# Refining an antibody Fv against a DUF7147 protein

An arginine on a target helix sat in the middle of this binding site, approached by loops from both VH and VL. An exposed phenylalanine lay to one side, and a pair of aspartates to the other. The target was a DUF7147 domain-containing protein from Bacillales, possibly just one domain of it.

Target sequence: MDTQRFIELGEGFGDVFELCELIRTNRSRICRAFILEKDAAEEAVSLAVALFPAGGGHFMPVYICREGIRAGSARQRMFTDALDEAGAGPVTLKVRPSSVFGSPEEYYRHLTGVLRANRLLPAPELMLRARRQMPPL

Starting Fv: VH: EVQLQESGPSLVKPSQTLSLTCSVTGDIGIFDLWNWIRKFPGNKLEYMGYIIFAGYTKYNPSLKSRISITRDTSKNQYYLQLNSVTTEDTATYYCARQGESNYLDYWGQGTTLTVSS VL: DVLMTQTPLSLPVSLGDQASISCRSSQSVEEYIGKNNFEWYLQKPGQSPKLLIYKISNRFSGVPDRFSGSGSGTDFTLKISRVEAEDLGVYYCFQIGRHTDTFGAGTKLELK

Predicted structure:
Amino acid sequence: MDTQRFIELGEGFGDVFELCELIRTNRSRICRAFILEKDAAEEAVSLAVALFPAGGGHFMPVYICREGIRAGSARQRMFTDALDEAGAGPVTLKVRPSSVFGSPEEYYRHLTGVLRANRLLPAPELMLRARRQMPPL
Amino acid sequence: EVQLQESGPSLVKPSQTLSLTCSVTGDIGIFDLWNWIRKFPGNKLEYMGYIIFAGYTKYNPSLKSRISITRDTSKNQYYLQLNSVTTEDTATYYCARQGESNYLDYWGQGTTLTVSS
Amino acid sequence: DVLMTQTPLSLPVSLGDQASISCRSSQSVEEYIGKNNFEWYLQKPGQSPKLLIYKISNRFSGVPDRFSGSGSGTDFTLKISRVEAEDLGVYYCFQIGRHTDTFGAGTKLELK
């Protein structure tokens, strides 16, 4: 959490347009992209992209459209198409819904831990060096 | 509800650029994908590409060197250009909407364009 | 690119017959945008194509329950339990793909 910072896009709904713009304008900084399937066996997903820090910065922003997106929707398609144009692709994994956590901060701390444990995000000590050394998927 | 209508010339000479307009009326969503699809003689359909309200496009790679899709949001119109046409580009051209559910739910009537000398 | 093989290309029927149309994809439907992104369209004479089935088996609004879709992986089937005159036309399967979207070659459902 100290070196990754989740940044929610859009009020009340995901803003996939902004997420896609971030992908297209930050192609060289893309660390990982995620489709987060919620555990309720439902069609809802969250979409996220982790970018390497800008200009030697101190944190990795993880931009996330958390709510309002259905699996297989036009919004999910715009996201996967933007990633494909950037030469990237998402990793899909199942996650717990945010409603089982006491706060947004607790939820994002949990997500950071899960993603690091699965080697999908770099540990703090390796963040600047990991920009080009992330394990293949 | 949405209505789409294609318009443009019915005849274009080889090596020229075909240009078609899709005029849209009704409720236009900012998340909608506006697609171009063509049907060749013999009923084969080919997906050509899409544009969204914000202006981003994706094209069929087989057409990418020749195709351009643009829009004018003040007129609710979407434009197809295809450069350097040959007789193999003779087809009925459709515009179609993909709404939030990502299926093609509204189609124009189609416009037939012939490429010949 | 995804290759969609649709059979038969022509299907003559009598009204009231059961009809079955097959579509085989060179790639699984789960490969790019997630599971179940497979659709069937009908183009009646003189009309534009219309959606029948989305996500393999879900009937679009207003589609009669005599239409059913099934399949998984690379093999898909559209069935009509009792063909009516309004069902005649050309049926297309459709899949969203990484490089482009792809239609099947079409099956013309026509009277004997």

All structures were computational predictions, and each outcome was calculated from the modelled interface rather than measured. Residues are numbered sequentially along each chain, not by an antibody scheme. Binder residues are labelled VH or VL, and each variant was compared with its parent, the best design up to that point.

## CDR-L1 and the helix bearing D81

VL Y32->N was expected to reduce affinity sharply. The tyrosine had rested on target T80 and hydrogen-bonded to both the T80 backbone and D81. With asparagine, the Fv could not be placed reliably on the target. The shorter side chain probably lacked the reach and surface to replace the ring, and the starting design remained the parent.

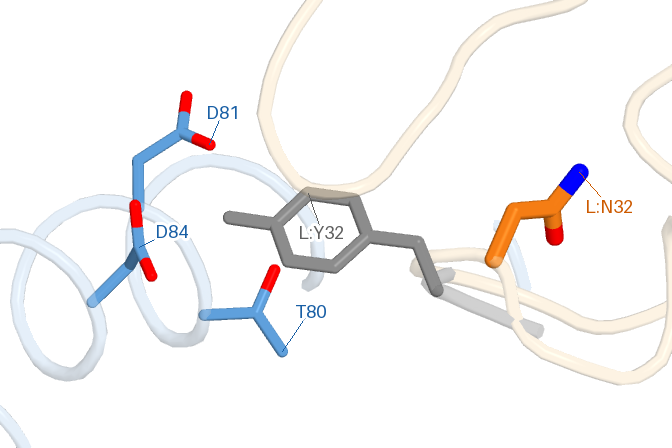
VL Y32->N beside target T80, D81 and D84, with the old side chain gray, the new one orange and target residues blue. In every panel, a dashed line is a polar contact in that particular model; the discussion ignores those that don't recur across predictions.

## The patch around F17 and its neighboring loops

VH A54->P came out ahead in the prediction and became the parent. Alanine had made no consistent contact from this CDR-H2 position, whereas proline lay against target F17. The adjacent VH F53 also reached F17, and VL Y32 settled against target D81. Proline offers a nonpolar ring and restricts the backbone, either of which may have helped the loop meet the phenylalanine.

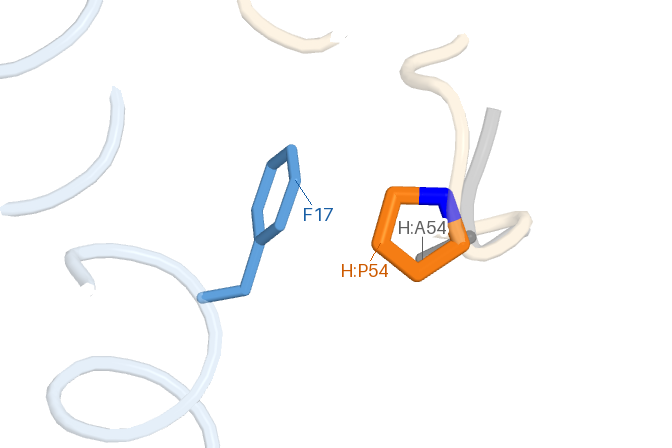
VH A54->P beside target F17.

VH F31->Y + VL I33->L was expected to enhance affinity, and both substitutions were carried forward. In CDR-H1, tyrosine kept the phenylalanine's contacts with target F17 and R75, touched M78 and added a hydrogen bond to the G14 backbone. In CDR-L1, leucine still lay against target R77 and T80, though a backbone hydrogen bond to Q76 disappeared. The tyrosine's contacts offered a plausible explanation, but the pair shared the credit.

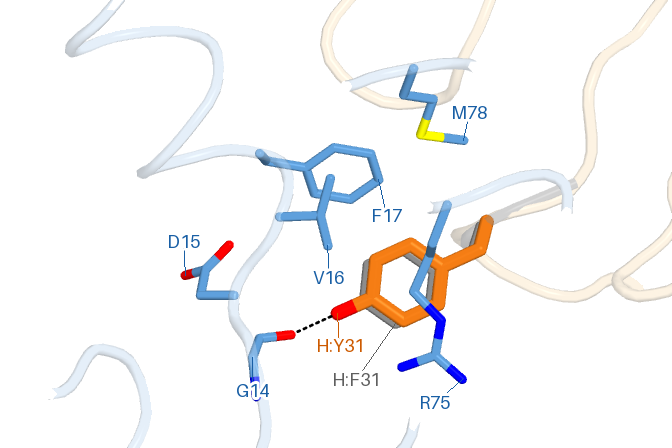
VH F31->Y among target G14, V16, F17, R75 and M78.

VH N102->T was predicted to be harmless but no improvement, so the parent stayed. This CDR-H3 asparagine had hydrogen-bonded to the backbone of target G72 and touched S73, A74 and R77. Threonine only grazed G72 and S73, suggesting that the asparagine's contacts contributed little overall.

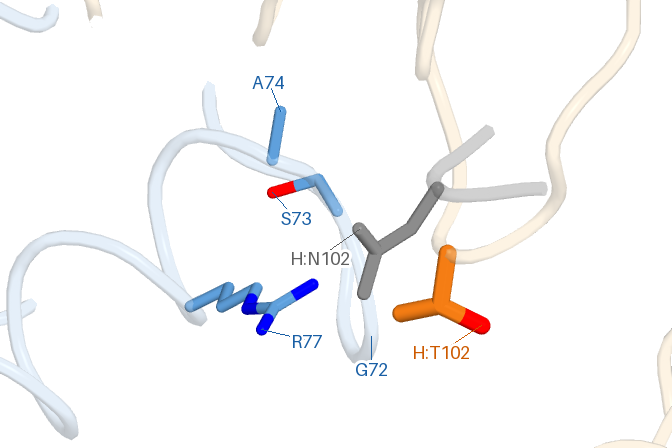
VH N102->T near target G72, S73, A74 and R77.

VH I30->F was expected to hurt badly and was dropped. Isoleucine had leaned on target F17 from CDR-H1, but phenylalanine found no lasting contact. VH F53 also left F17, and VH L33 left target M78. The larger ring apparently fitted poorly and disturbed the surrounding nonpolar cluster.

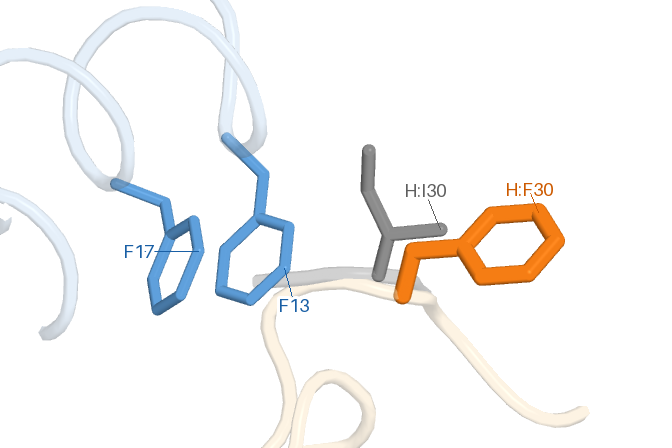
VH I30->F near target F13 and F17.

With VH Y31->W, the design fell far behind the parent in the prediction. Tryptophan still touched target F17, R75 and M78 and reached V16, but lost the bond to G14. Meanwhile, VH I30 and VH F53 came away from F17, and VH L33 from M78. The bulky indole seemed to make its own contacts at its neighbors' expense.

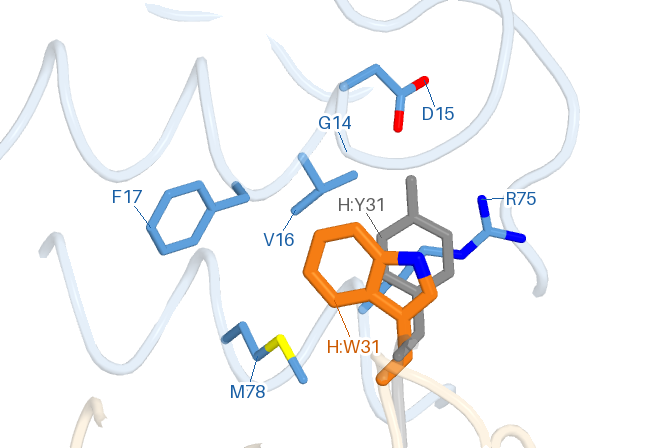
VH Y31->W among target G14, V16, F17, R75 and M78.

## CDR-H2 across R77 and M78

VH Y50->W was predicted to be very harmful and was set aside. The tyrosine had lain along target R77 while hydrogen-bonding to D81, and with tryptophan no dependable binding arrangement emerged. Tryptophan can also donate a hydrogen bond, but from a different position on a wider ring system, which probably did not suit this spot.

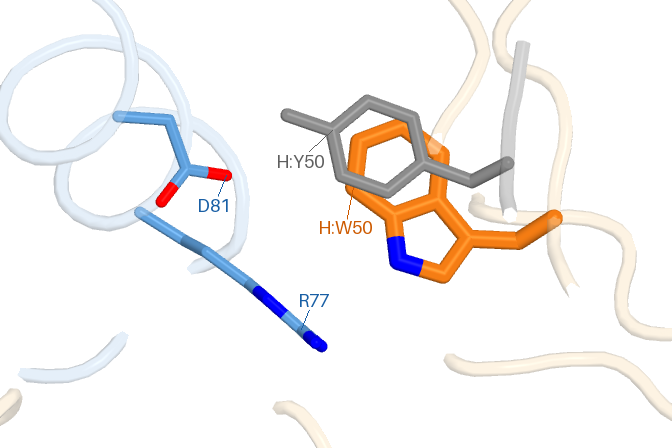
VH Y50->W beside target R77 and D81.

VH I52->D was expected to help, and it gave the next parent. Isoleucine had nestled against target F17 and M78, while aspartate scarcely reached either. VH L33 also lost contact with target R77, and VH F53 with F17. These losses did not explain the gain, and a charge beside nonpolar residues would ordinarily look unpromising.

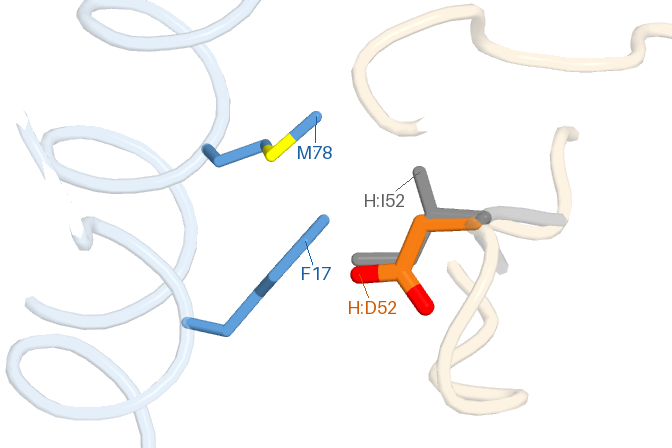
VH I52->D near target F17 and M78.

## CDR-H1 and the charged contacts

A large drop in affinity was predicted for VH Y31->S, which was not kept. Tyrosine had spanned target V16, F17, R75 and M78 and bonded to the G14 backbone, but serine touched only R75. VH F53 returned to F17 without making up the difference. A hydroxyl without the ring apparently left too much of the patch uncovered.

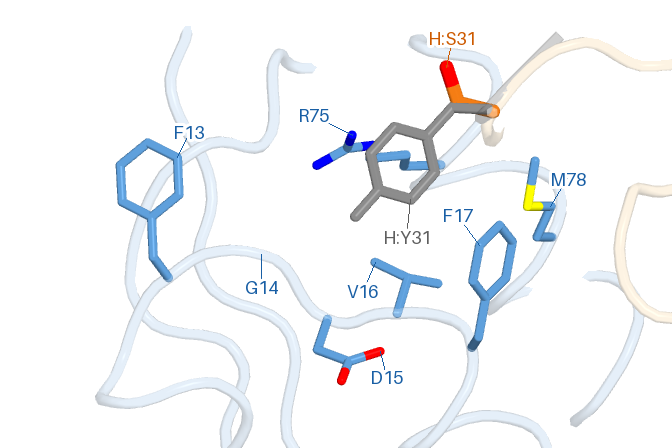
VH Y31->S near target G14, V16, F17, R75 and M78.

VH Y31->P + VH E100->G + VL R98->Y came out far behind in the prediction, leaving the parent in place. The model found no convincing way to seat this variant. Besides the tyrosine's contacts, it gave up the salt bridges from VH E100 to target R75 and from VL R98 to target D84. Glycine may also have loosened CDR-H3 where its backbone had bonded to target A74. No single substitution could be assigned the blame.

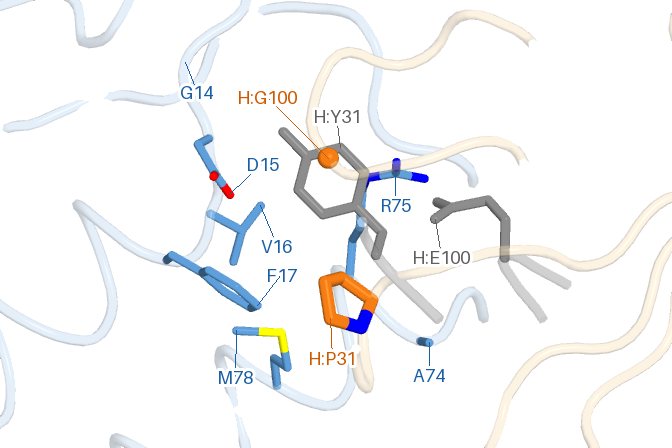
VH Y31->P + VH E100->G near target G14, F17, A74, R75 and M78.

VH Y56->F + VL Y32->E + VL D101->S was expected to reduce affinity greatly and was discarded. Phenylalanine stayed against target R24 and E85 but could not hydrogen-bond to E85. Glutamate lost the tyrosine's hold on target T80, D81 and D84, making only a backbone bond to Q76, and serine gave up the salt bridge to R77. Adding negative charge near two aspartates while removing an arginine's partner was probably costly, although the effects were not separated.

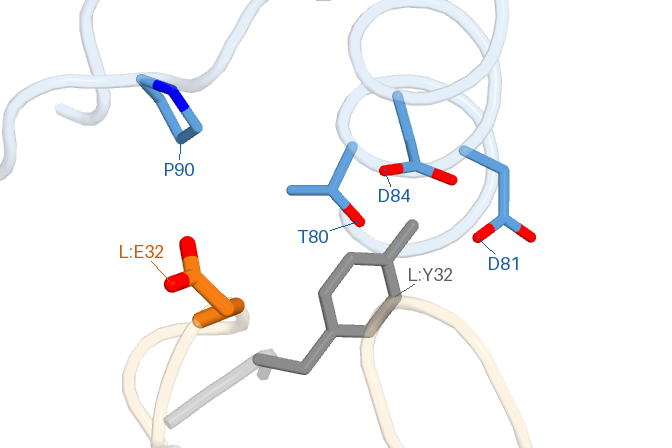
VL Y32->E near target T80, D81 and D84.

VH P54->I + VL K55->E was predicted to be harmful, so the parent was retained. Isoleucine touched target F17, as proline had. The CDR-L2 lysine had no stable contact in this parent, but glutamate brought a like charge close to target E43, which gained a salt bridge with VL K35. Repulsion or the loss of proline's rigidity could each have contributed.

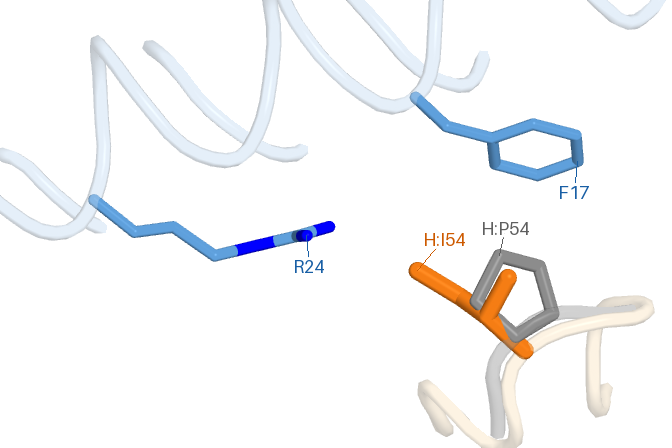
VH P54->I near target F17 and R24.

VH Y31->F + VH N102->T left predicted affinity about the same and was not adopted. Phenylalanine preserved the contacts with target V16, F17, R75 and M78 without the bond to G14, and threonine touched only G72. Since the threonine alone had been neutral in an earlier parent, the ring at VH 31 probably mattered more than its hydroxyl.

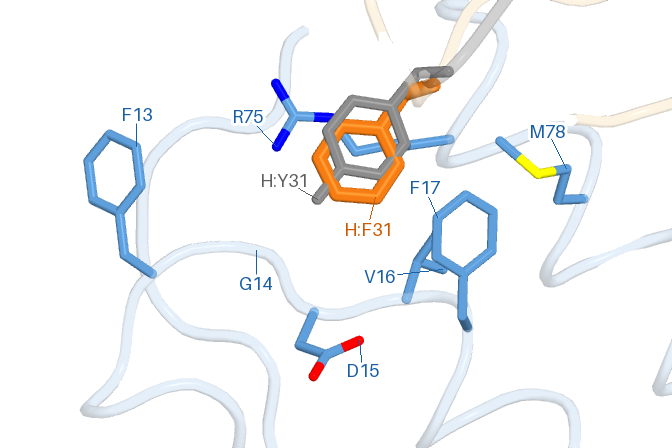
VH Y31->F among target G14, V16, F17, R75 and M78.

## The A71–G72 loop and the rim of the site

VH Q98->A + VL K35->V + VL F38->L was expected to enhance affinity, and all three substitutions entered the parent. Alanine gave up the glutamine's hydrogen bond to target R77. Valine settled against target A71 and G72, where lysine had made no regular contact, while VL 38 stayed off the target with either residue. Elsewhere, VH F53 regained target F17, VH Y50 met D81 more closely, and VH Y56 switched its hydrogen bond from E85 to E21. A compact nonpolar group plausibly suited the alanine–glycine surface, but the gain belonged to the combination.

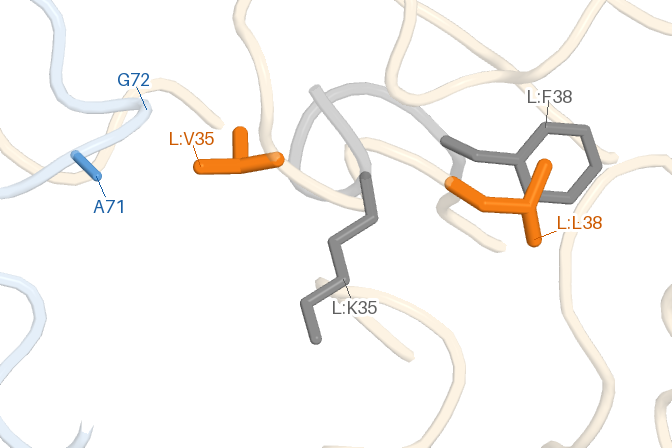
VL K35->V + VL F38->L, shown with target A71 and G72.

VH Y56->G made little difference in the prediction, and the parent kept its tyrosine. That side chain had bonded to target E21 and lain against R24, whereas glycine only brushed R24. These peripheral contacts appeared dispensable, perhaps because water competes well for exposed charged groups.

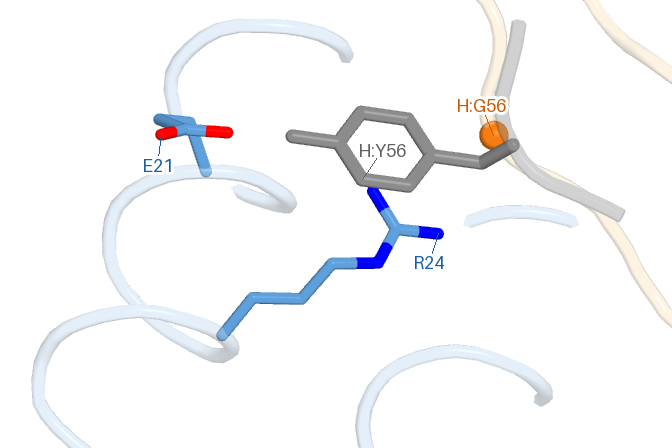
VH Y56->G near target E21 and R24.

VH L33->I + VL Y32->M + VL N37->D was expected to hurt severely and was rejected. Isoleucine touched target R77 in place of the leucine's A74 and M78. Methionine lost the tyrosine's contacts with target T80, D81 and D84, and VL 37 did not engage the target before or after. New hydrogen bonds from CDR-L3 to target D84 and the A88 backbone did not compensate. Losing VL Y32 was a likely contributor, given the asparagine variant, though methionine was not tested alone.

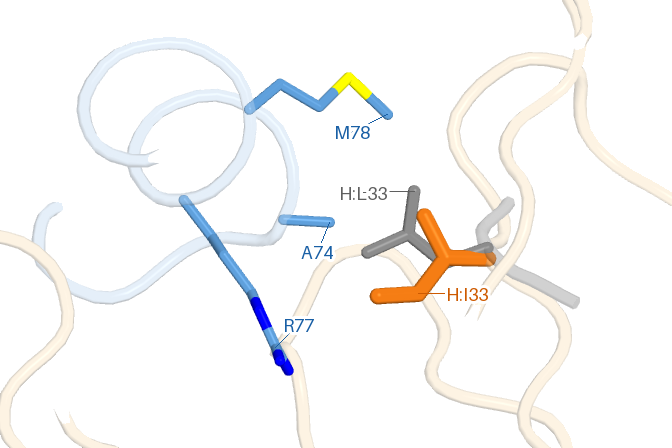
VH L33->I near target A74, R77 and M78.

## What the site asks of a binder

The best design carried VH F31->Y + VH I52->D + VH A54->P + VH Q98->A + VL I33->L + VL K35->V + VL F38->L. It came out far ahead of the start in the prediction, with a confidently modelled interface.

Final Fv: VH: EVQLQESGPSLVKPSQTLSLTCSVTGDIGIYDLWNWIRKFPGNKLEYMGYIDFPGYTKYNPSLKSRISITRDTSKNQYYLQLNSVTTEDTATYYCARAGESNYLDYWGQGTTLTVSS VL: DVLMTQTPLSLPVSLGDQASISCRSSQSVEEYLGVNNLEWYLQKPGQSPKLLIYKISNRFSGVPDRFSGSGSGTDFTLKISRVEAEDLGVYYCFQIGRHTDTFGAGTKLELK

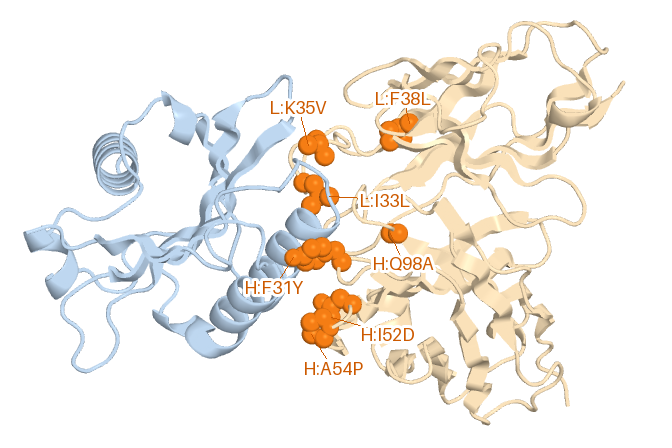
The final complex, with the target pale blue, the binder pale orange and side chains that differ from the start shown as orange spheres.

The predictions favored tyrosines at VL 32 and VH 50, where a ring could lie against the target helix and a hydroxyl could reach D81. Around target F17 and M78, they favored a closely fitted cluster: tyrosine or phenylalanine at VH 31, isoleucine at VH 30 and proline at VH 54. Aspartate was preferred to isoleucine at VH 52, for reasons that remained unclear.

The best model also paired VH E100 with target R75, VL D101 with R77, VH K58 with D81, VL R98 with D84 and VL K55 with E43, and set VL V35 against target A71 and G72. These features are reasonable to preserve, although none was tested by itself. VH 56 and VH 102 tolerated smaller residues.

The predictions argued against extra bulk at VH 30, 31 and 50, and against losing the ring at VH 31 or VL 32. Less firmly, they disfavored acidic side chains facing the target's own acidic residues.